# Minibinder mutations against small ubiquitin-related modifier

The target is small ubiquitin-related modifier (SUMO), from Bilateria.

Target sequence: MGDEKKSNETEHINLKVLGQDNAVVQFKIKKHTPLRKLMGAYCERAGLSMQVVRFRFDGTPINETDTPTSLGMEEGDTIEVYQQQTGGYC

Starting binder: SPNLSLDEIYDEVVKIVGQYADVGDEELMLRMVRRLVANASKKDIKRIIARAKRELEREQAAKNKDPDKIEDARIRIKLLEKVLAAQ

Co-folded model of the target and the binder:
């Protein structure tokens, strides 16, 4: 019996979230889960506001509705977190 | 604050699990639930667990069972029982 199609919809992958301090947080999520949920969990753990951080995959900003599938993420891929500059300092 | 009713506390547990269970972060959910009930008595936590168990029984008895609701209900009970045991 072909379980691949059902398994594909419930398939999980492990993703790494790399902070600017080189700390890594790992998440296991379903491939169709909106990455907003992962970003929210990271911010809650780190005590950060979603308004002051940006998330990127392969240099591309991650939108709240993106999923691992929509971005072509694979097992062990890394999401990078950047804190947005808050001052207009020269 | 001690102003939250038991129903309001339960509603917040539902939100926590709904938001974070899909990313598999049990440690985060446990931390948030522990903070939520930091001022609750053991008796109050037991009442919330009893409500969570009744909700699980209701979902399991439904003619059209929803596996995601059943799983979330089990997670809510697990988190609350861990918090109760840590007091």
């Amino acid at each position: 019996m072909g379980d691949e199609k059902k398994s594909n919809e419930t398939e999980h992958i492990n993703l790494k979230v790399l902070g600017q301090d080189n700390a890594v947080v790992q998440f296991k999520i379903k491939k169709h889960t909106p990455l907003r949920k992962l970003m929210g969990a990271y911010c809650e753990r780190a005590g950060l506001s979603m308004q002051v951080v940006r998330f990127r995959f392969d240099g591309t900003p991650i939108n709240e509705t993106d999923t691992p599938t929509s971005l072509g993420m694979e097992e062990g891929d890394t999401i990078e977190v950047y804190q947005q500059q808050t001052g207009g300092y020269c | 604050s001690p102003n939250l009713s038991l129903d309001e506390i339960y509603d917040e547990v539902v939100k926590i699990v709904g938001q974070y269970a899909d990313v598999g972060d049990e440690e985060l959910m446990l931390r948030m639930v522990r903070r939520l009930v930091a001022n609750a008595s053991k008796k109050d936590i037991k009442r919330i667990i009893a409500r969570a168990k009744r909700e699980l029984e209701r979902e399991q008895a439904a003619k059209n069972k929803d596996p995601d609701k059943i799983e979330d209900a089990r997670i809510r009970i697990k988190l609350l029982e861990k918090v109760l045991a840590a007091q």

All structures and binding effects described here were computed, and none was measured.

1. The first mutant carried L28Y, in the binder's second helix. The starting design had no reliably modelled position on the target, so L28 had no known partners. Predicted affinity fell, and the start remained the running best. The larger, aromatic side chain produced no dependable complex either, leaving no contacts to explain the loss.

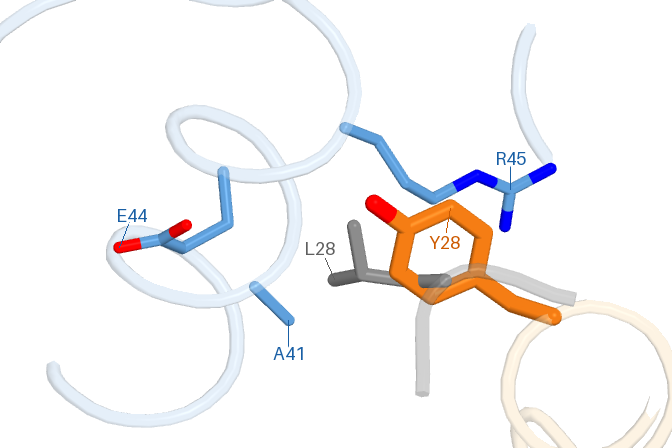
Binder mutation L28Y near target A41, E44 and R45, with the old side chain in gray, the new one in orange and target residues in blue. Here and below, any dashes link polar atoms that lie close in one sampled model; only those that persist from model to model count as bonds in the text.

2. Y20F/D25T/M32E removed a hydroxyl from the binder's first helix, took a charge out of the following loop and added one to the second helix. None of the original residues had established contacts. The mutant underperformed the start in silico and was dropped. Its placement was also uncertain, and the loss could not be assigned to any one mutation.

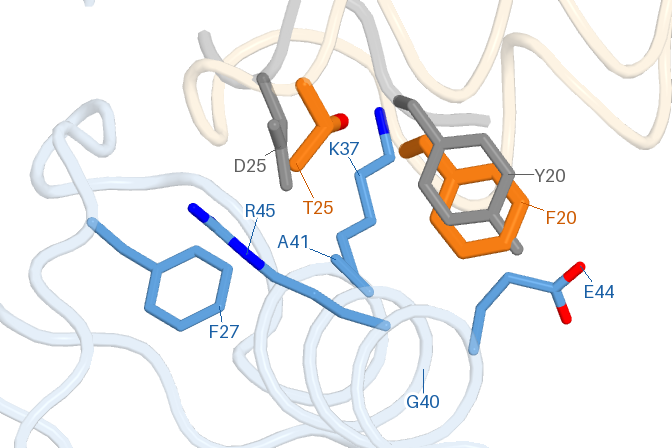
Y20F and D25T beside target F27, K37, G40, A41, E44 and R45.

3. Q19K/D22G/G24E changed the end of the binder's first helix and the adjoining loop, again at positions with no known partners. The result was a large predicted gain, and this mutant became the running best. A well-defined complex appeared, in which binder G22 and E24 formed backbone-to-backbone hydrogen bonds with target K30 and K28, respectively. E24 also lay against target H12 and K28 and hydrogen-bonded to H12, while binder K19 only grazed target K37. The loop had probably become able to pair with the edge of the target's strand, although this mutant alone could not apportion the credit.

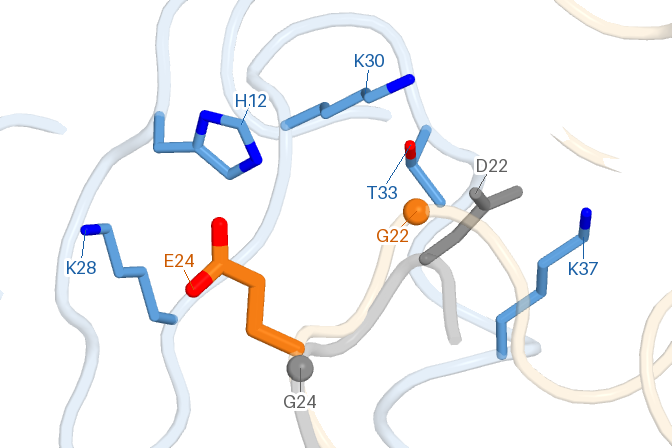
D22G and G24E with target H12, K28, K30, T33 and K37.

4. E24Q replaced an acid with an amide of similar size at the binder loop position that touched target H12 and K28. Predicted binding was much weaker, and E24 stayed. The binder no longer had a clear position on the target. Since glutamine preserves the reach and can still form hydrogen bonds, the likely missing ingredient was the negative charge beside the target's lysine and histidine.

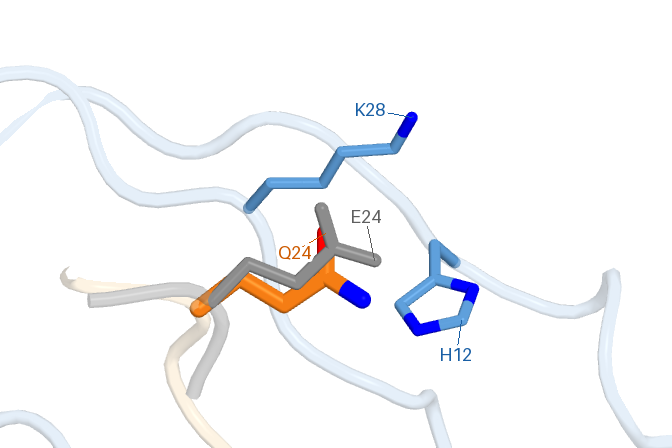
E24Q next to target H12 and K28.

5. R58K exchanged one basic residue for another in the binder's third helix, where R58 had no persistent contact with the target. Predicted affinity was essentially unchanged, and the running best kept its arginine. K58 was equally uninvolved, consistent with a charge-preserving swap away from the interface.

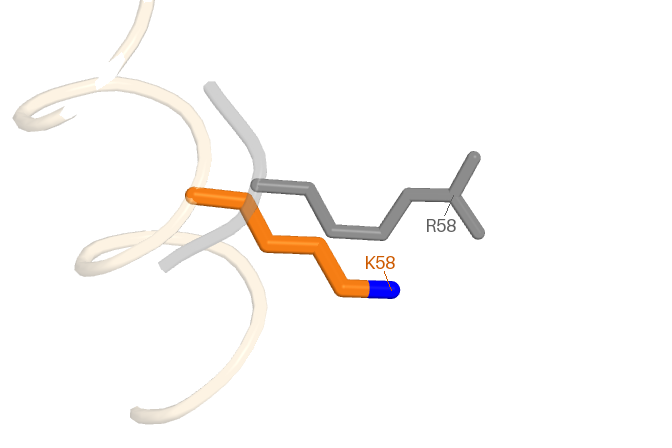
R58K, with no target residue near enough to be drawn.

6. E27T put a neutral, beta-branched residue into the binder's second helix, where E27 had lightly touched target R45. Predicted affinity fell sharply, and the mutation was discarded. No reliable complex remained. Such a light contact hardly explained the size of the loss, but the acid may have supplied longer-range attraction to the arginine, and threonine may have suited the helix poorly.

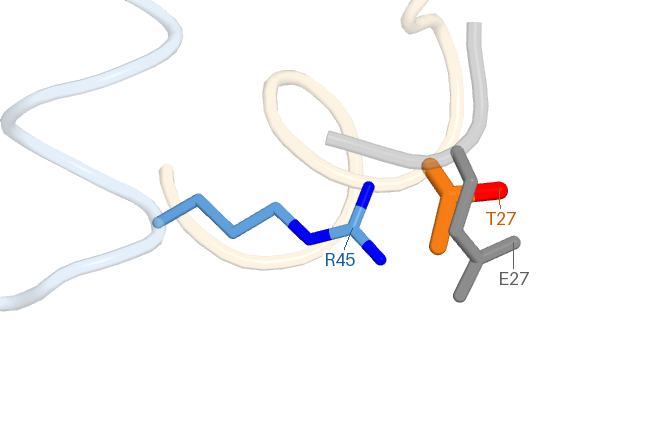
E27T near target R45.

7. Y20R replaced the tyrosine in the binder's first helix that rested against A41 of the target's helix. The modelled interface deteriorated severely, so Y20 was retained. The arginine mutant had no settled binding position. An alanine leaves a shallow patch that a broad ring can cover, and a flexible, charged side chain probably covered it poorly while adding positive charge near target K37.

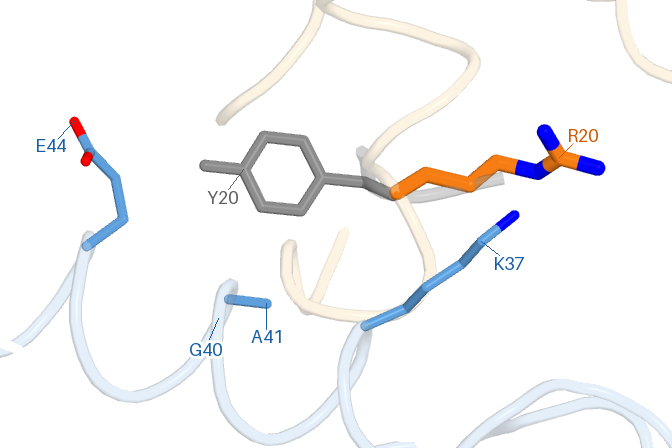
Y20R laid onto the earlier design's pose, with target K37, G40, A41 and E44.

8. Y20H/G22L/E71R altered three contacting binder residues. Y20 had covered target A41, G22 had bonded to the backbone of target K30, and E71, in the fourth helix, had formed a salt bridge with that same lysine. This mutant underperformed the running best by a wide margin in silico and was set aside. Its placement became uncertain. The smaller ring, the bulkier loop and the charge reversal facing a lysine were all plausible causes, and they could not be separated.

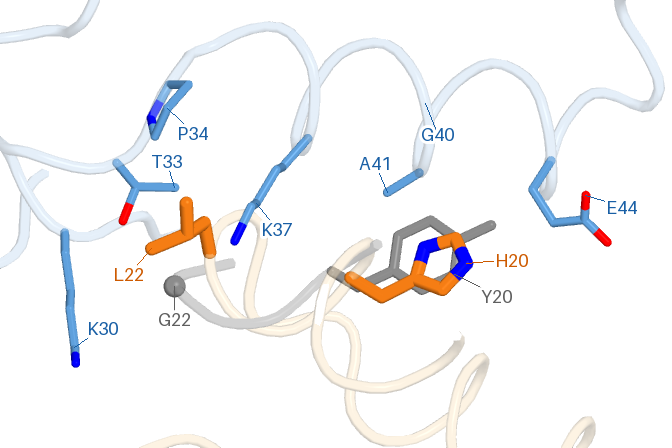
Y20H and G22L laid onto the earlier design's pose, with target K30, T33, P34, K37, G40, A41 and E44.

9. E71D shortened the binder acid that paired with target K30 by one methylene. Predicted affinity rose, making this the running best. D71 kept the salt bridge, and nearby binder D68 gained its own bridge to K30 as well as a contact with target H32. The shorter side chain may have let the fourth helix sit closer, so that both aspartates could engage the lysine.

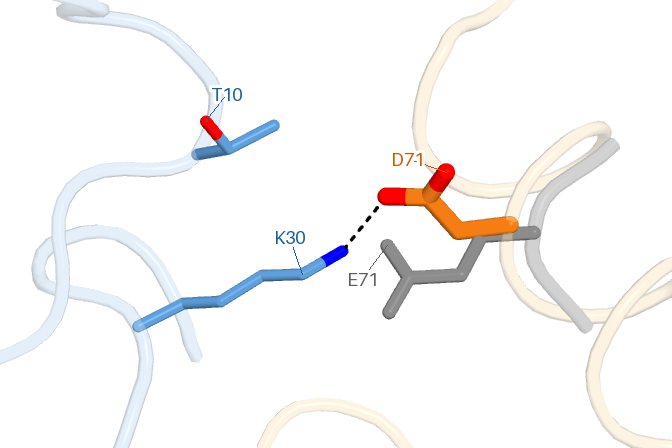
E71D with target T10 and K30.

10. Y20L/L28I changed two binder residues facing the target's helix. Y20 had touched target A41, and L28 had nestled against target A41, E44 and R45. A large predicted loss followed, and neither mutation was kept. The complex could no longer be modelled with confidence. Both replacements were hydrophobic, which suggested that shape mattered here, whether through the missing ring at 20, the altered branching at 28, or both.

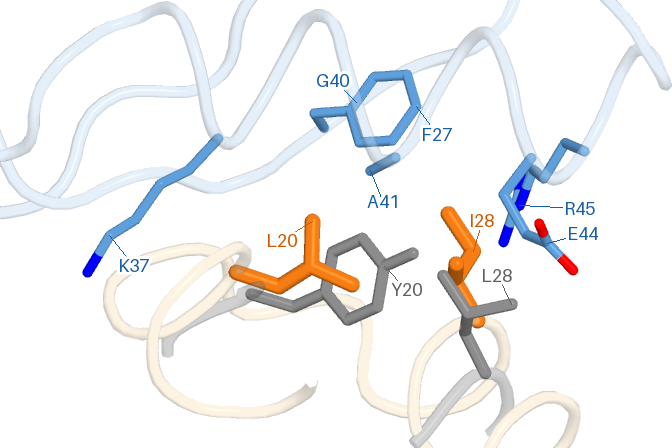
L28I and Y20L beside target F27, K37, G40, A41, E44 and R45.

11. G18E/Y20I/E24H involved the binder's first helix and loop. The backbone of G18 had hydrogen-bonded to target K37, Y20 had covered target A41, and E24 had engaged target H12 and K28. Predicted binding was far weaker, leaving the running best in place. No dependable arrangement of the two proteins emerged. Losing the acid at 24 or the tyrosine at 20 had each been costly before, so the result said little about G18E itself.

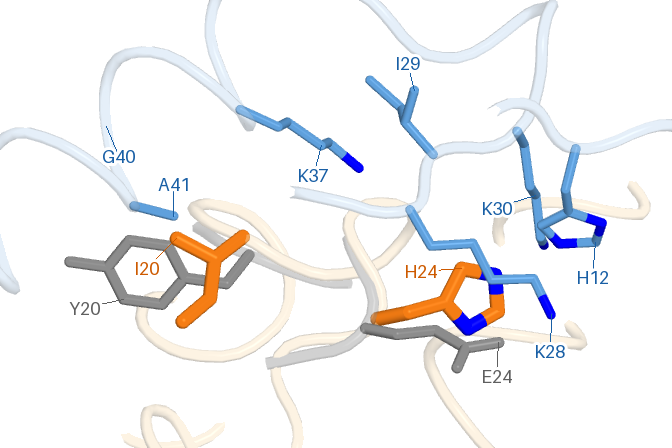
E24H and Y20I with target H12, K28, I29, K30, K37, G40 and A41.

12. G22D restored the starting residue at the binder loop position whose backbone bonded to target K30. Predicted affinity dropped steeply, and G22 was retained. The binder lost its defined position, even though an acid might seem suited to the nearby target lysines. This single reversion showed that the modelled complex depended on the glycine introduced in mutant 3, probably because the loop needed either a backbone conformation or a close approach that a side chain hindered.

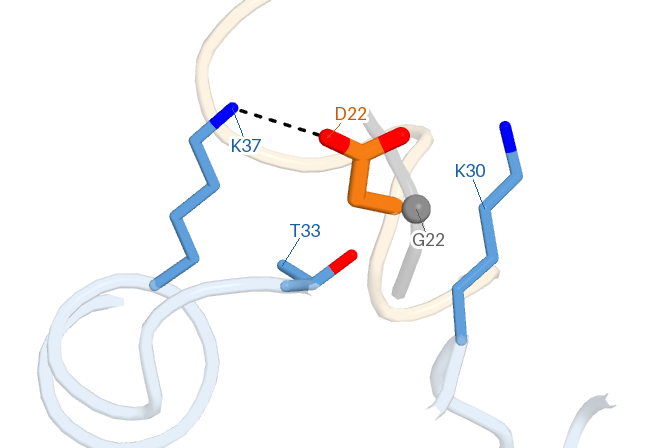
G22D near target K30, T33 and K37.

13. K46E reversed a charge in the binder's third helix, at a position with no lasting target contact. The mutant outperformed the running best in silico and replaced it. E46 made no lasting contact either, so direct interactions did not explain the gain. A more negative binder may have better complemented the basic binding site, or the mutation may have helped the binder's own fold.

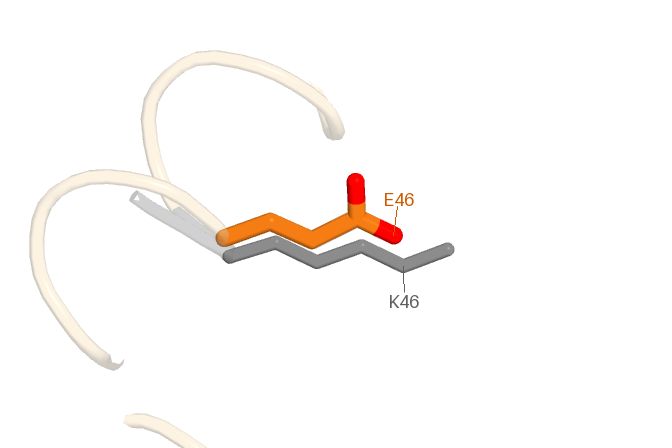
K46E, with no target residue close enough to appear.

14. A21S/E27D added a hydroxyl to the binder's loop and shortened an acid in its second helix. In the running best, the backbone of A21 hydrogen-bonded to target K37, and E27 formed a salt bridge with target R45. The modelled interface improved, and both mutations were carried forward. Yet S21 only brushed target T33 and K37, and D27 only brushed target R45. These lighter contacts did not account for the gain, and neither mutation could be credited alone. Unlike the earlier threonine, aspartate did preserve the negative charge at 27.

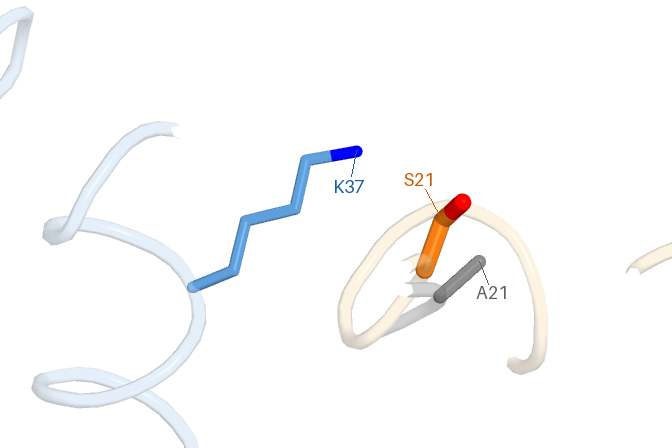
A21S next to target K37.

15. K19M/R35L/D71F replaced three charged binder residues with hydrophobic ones. K19 and R35 had made glancing contact with target K37 and E44, respectively, and D71 had formed a salt bridge with target K30. Predicted affinity fell a long way, and the mutant was rejected. M19 still grazed K37, L35 had no stable contact, and F71 lay against K30 with no charge to offer it. Binder D68 also lost its salt bridge to K30 and its hydrogen bond and packing with target H32. New hydrogen bonds from binder S21 to target K37 did not compensate. Disruption of the acidic pair around K30 was the likeliest cause, though D71F was not tested alone.

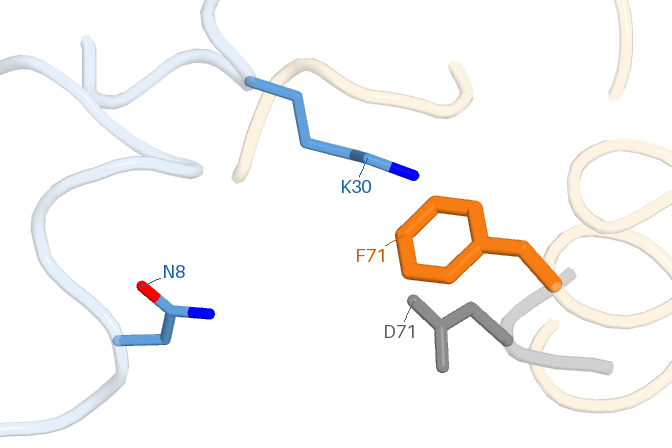
D71F with target N8 and K30.

16. V23T/E24F/L28S changed the binder's loop and second helix. V23 had fitted against target I29, K37 and L38, and L28 against target A41 and E44. E24 had touched target H12 and held target K28 through both a backbone hydrogen bond and a salt bridge. The predicted loss was large, and the running best stood. T23 lost contact with I29, and S28 only skimmed target A41, E44 and R45. F24 spread across target H12, K28, I29 and K30 but made neither bond to K28. Broader ring contact apparently could not offset the combined loss of those bonds and the hydrophobic packing at 23 and 28.

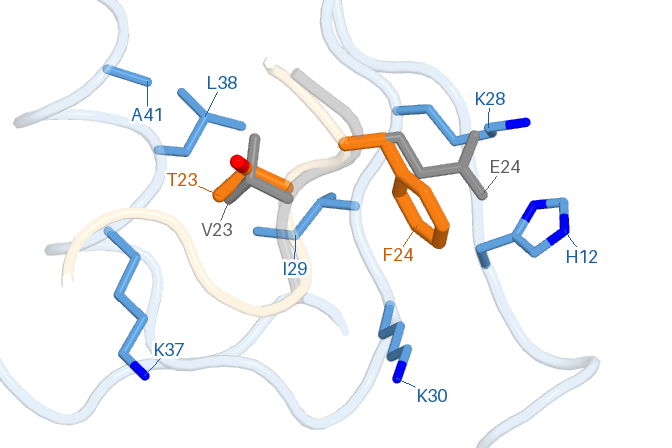
V23T and E24F among target H12, K28, I29, K30, K37, L38 and A41.

17. G18E/G22D/E24D replaced two binder glycines with acids and shortened the acid at 24. The backbones of G18 and G22 had bonded to target K37 and K30, respectively, while E24 had engaged target H12 and K28. Predicted binding weakened greatly, and none of the mutations was adopted. The model gave no trustworthy complex. G22D had been enough to do this in an earlier design, so the effects of G18E and E24D remained unresolved.

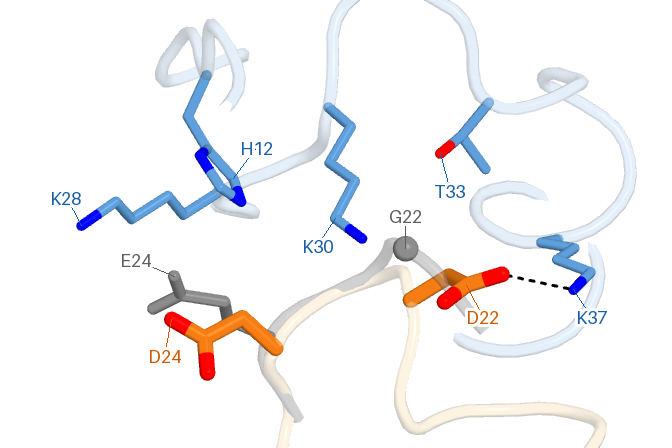
G22D and E24D with target H12, K28, K30, T33 and K37.

The best design overall was mutant 14, which carried Q19K/A21S/D22G/G24E/E27D/K46E/E71D. It had a confidently modelled interface and far stronger predicted binding than the start.

Final binder: SPNLSLDEIYDEVVKIVGKYSGVEDEDLMLRMVRRLVANASKKDIERIIARAKRELEREQAAKNKDPDKIDDARIRIKLLEKVLAAQ

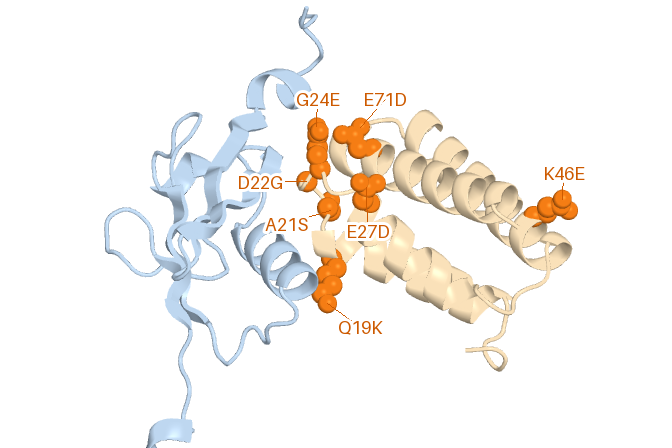
The whole final complex, with the target in pale blue, the binder in pale orange and the side chains that differ from the start as orange spheres.

The predictions favor a binder loop that pairs with the backbone of the target's strand at K28 and K30. Glycine at binder position 22 and glutamate at 24 have the firmest support, since a single mutation at either abolished the defined complex. They also favor hydrophobic side chains of the right shape along the target's strand and helix: binder V23 against target I29, K37 and L38, binder Y20 over target A41, and binder L28 against target A41 and E44. The evidence for V23 and L28, and for binder G18 with its backbone bond to target K37, rests on modelled contacts and combined mutations.

Around this core, the predictions favor acids facing the target's basic residues. Binder D68 and D71 share target K30, with D68 also engaging target H32, and aspartate is preferred to glutamate at 71. Binder D25 bridges to target R45, with another acid nearby at binder position 27. Binder R31 sits close to that same arginine, a possible repulsion that went untested. The changes to avoid, on these predictions, are adding a side chain at 22, replacing the tyrosine at 20, and neutralizing or reversing the acids at 24, 27 and 71.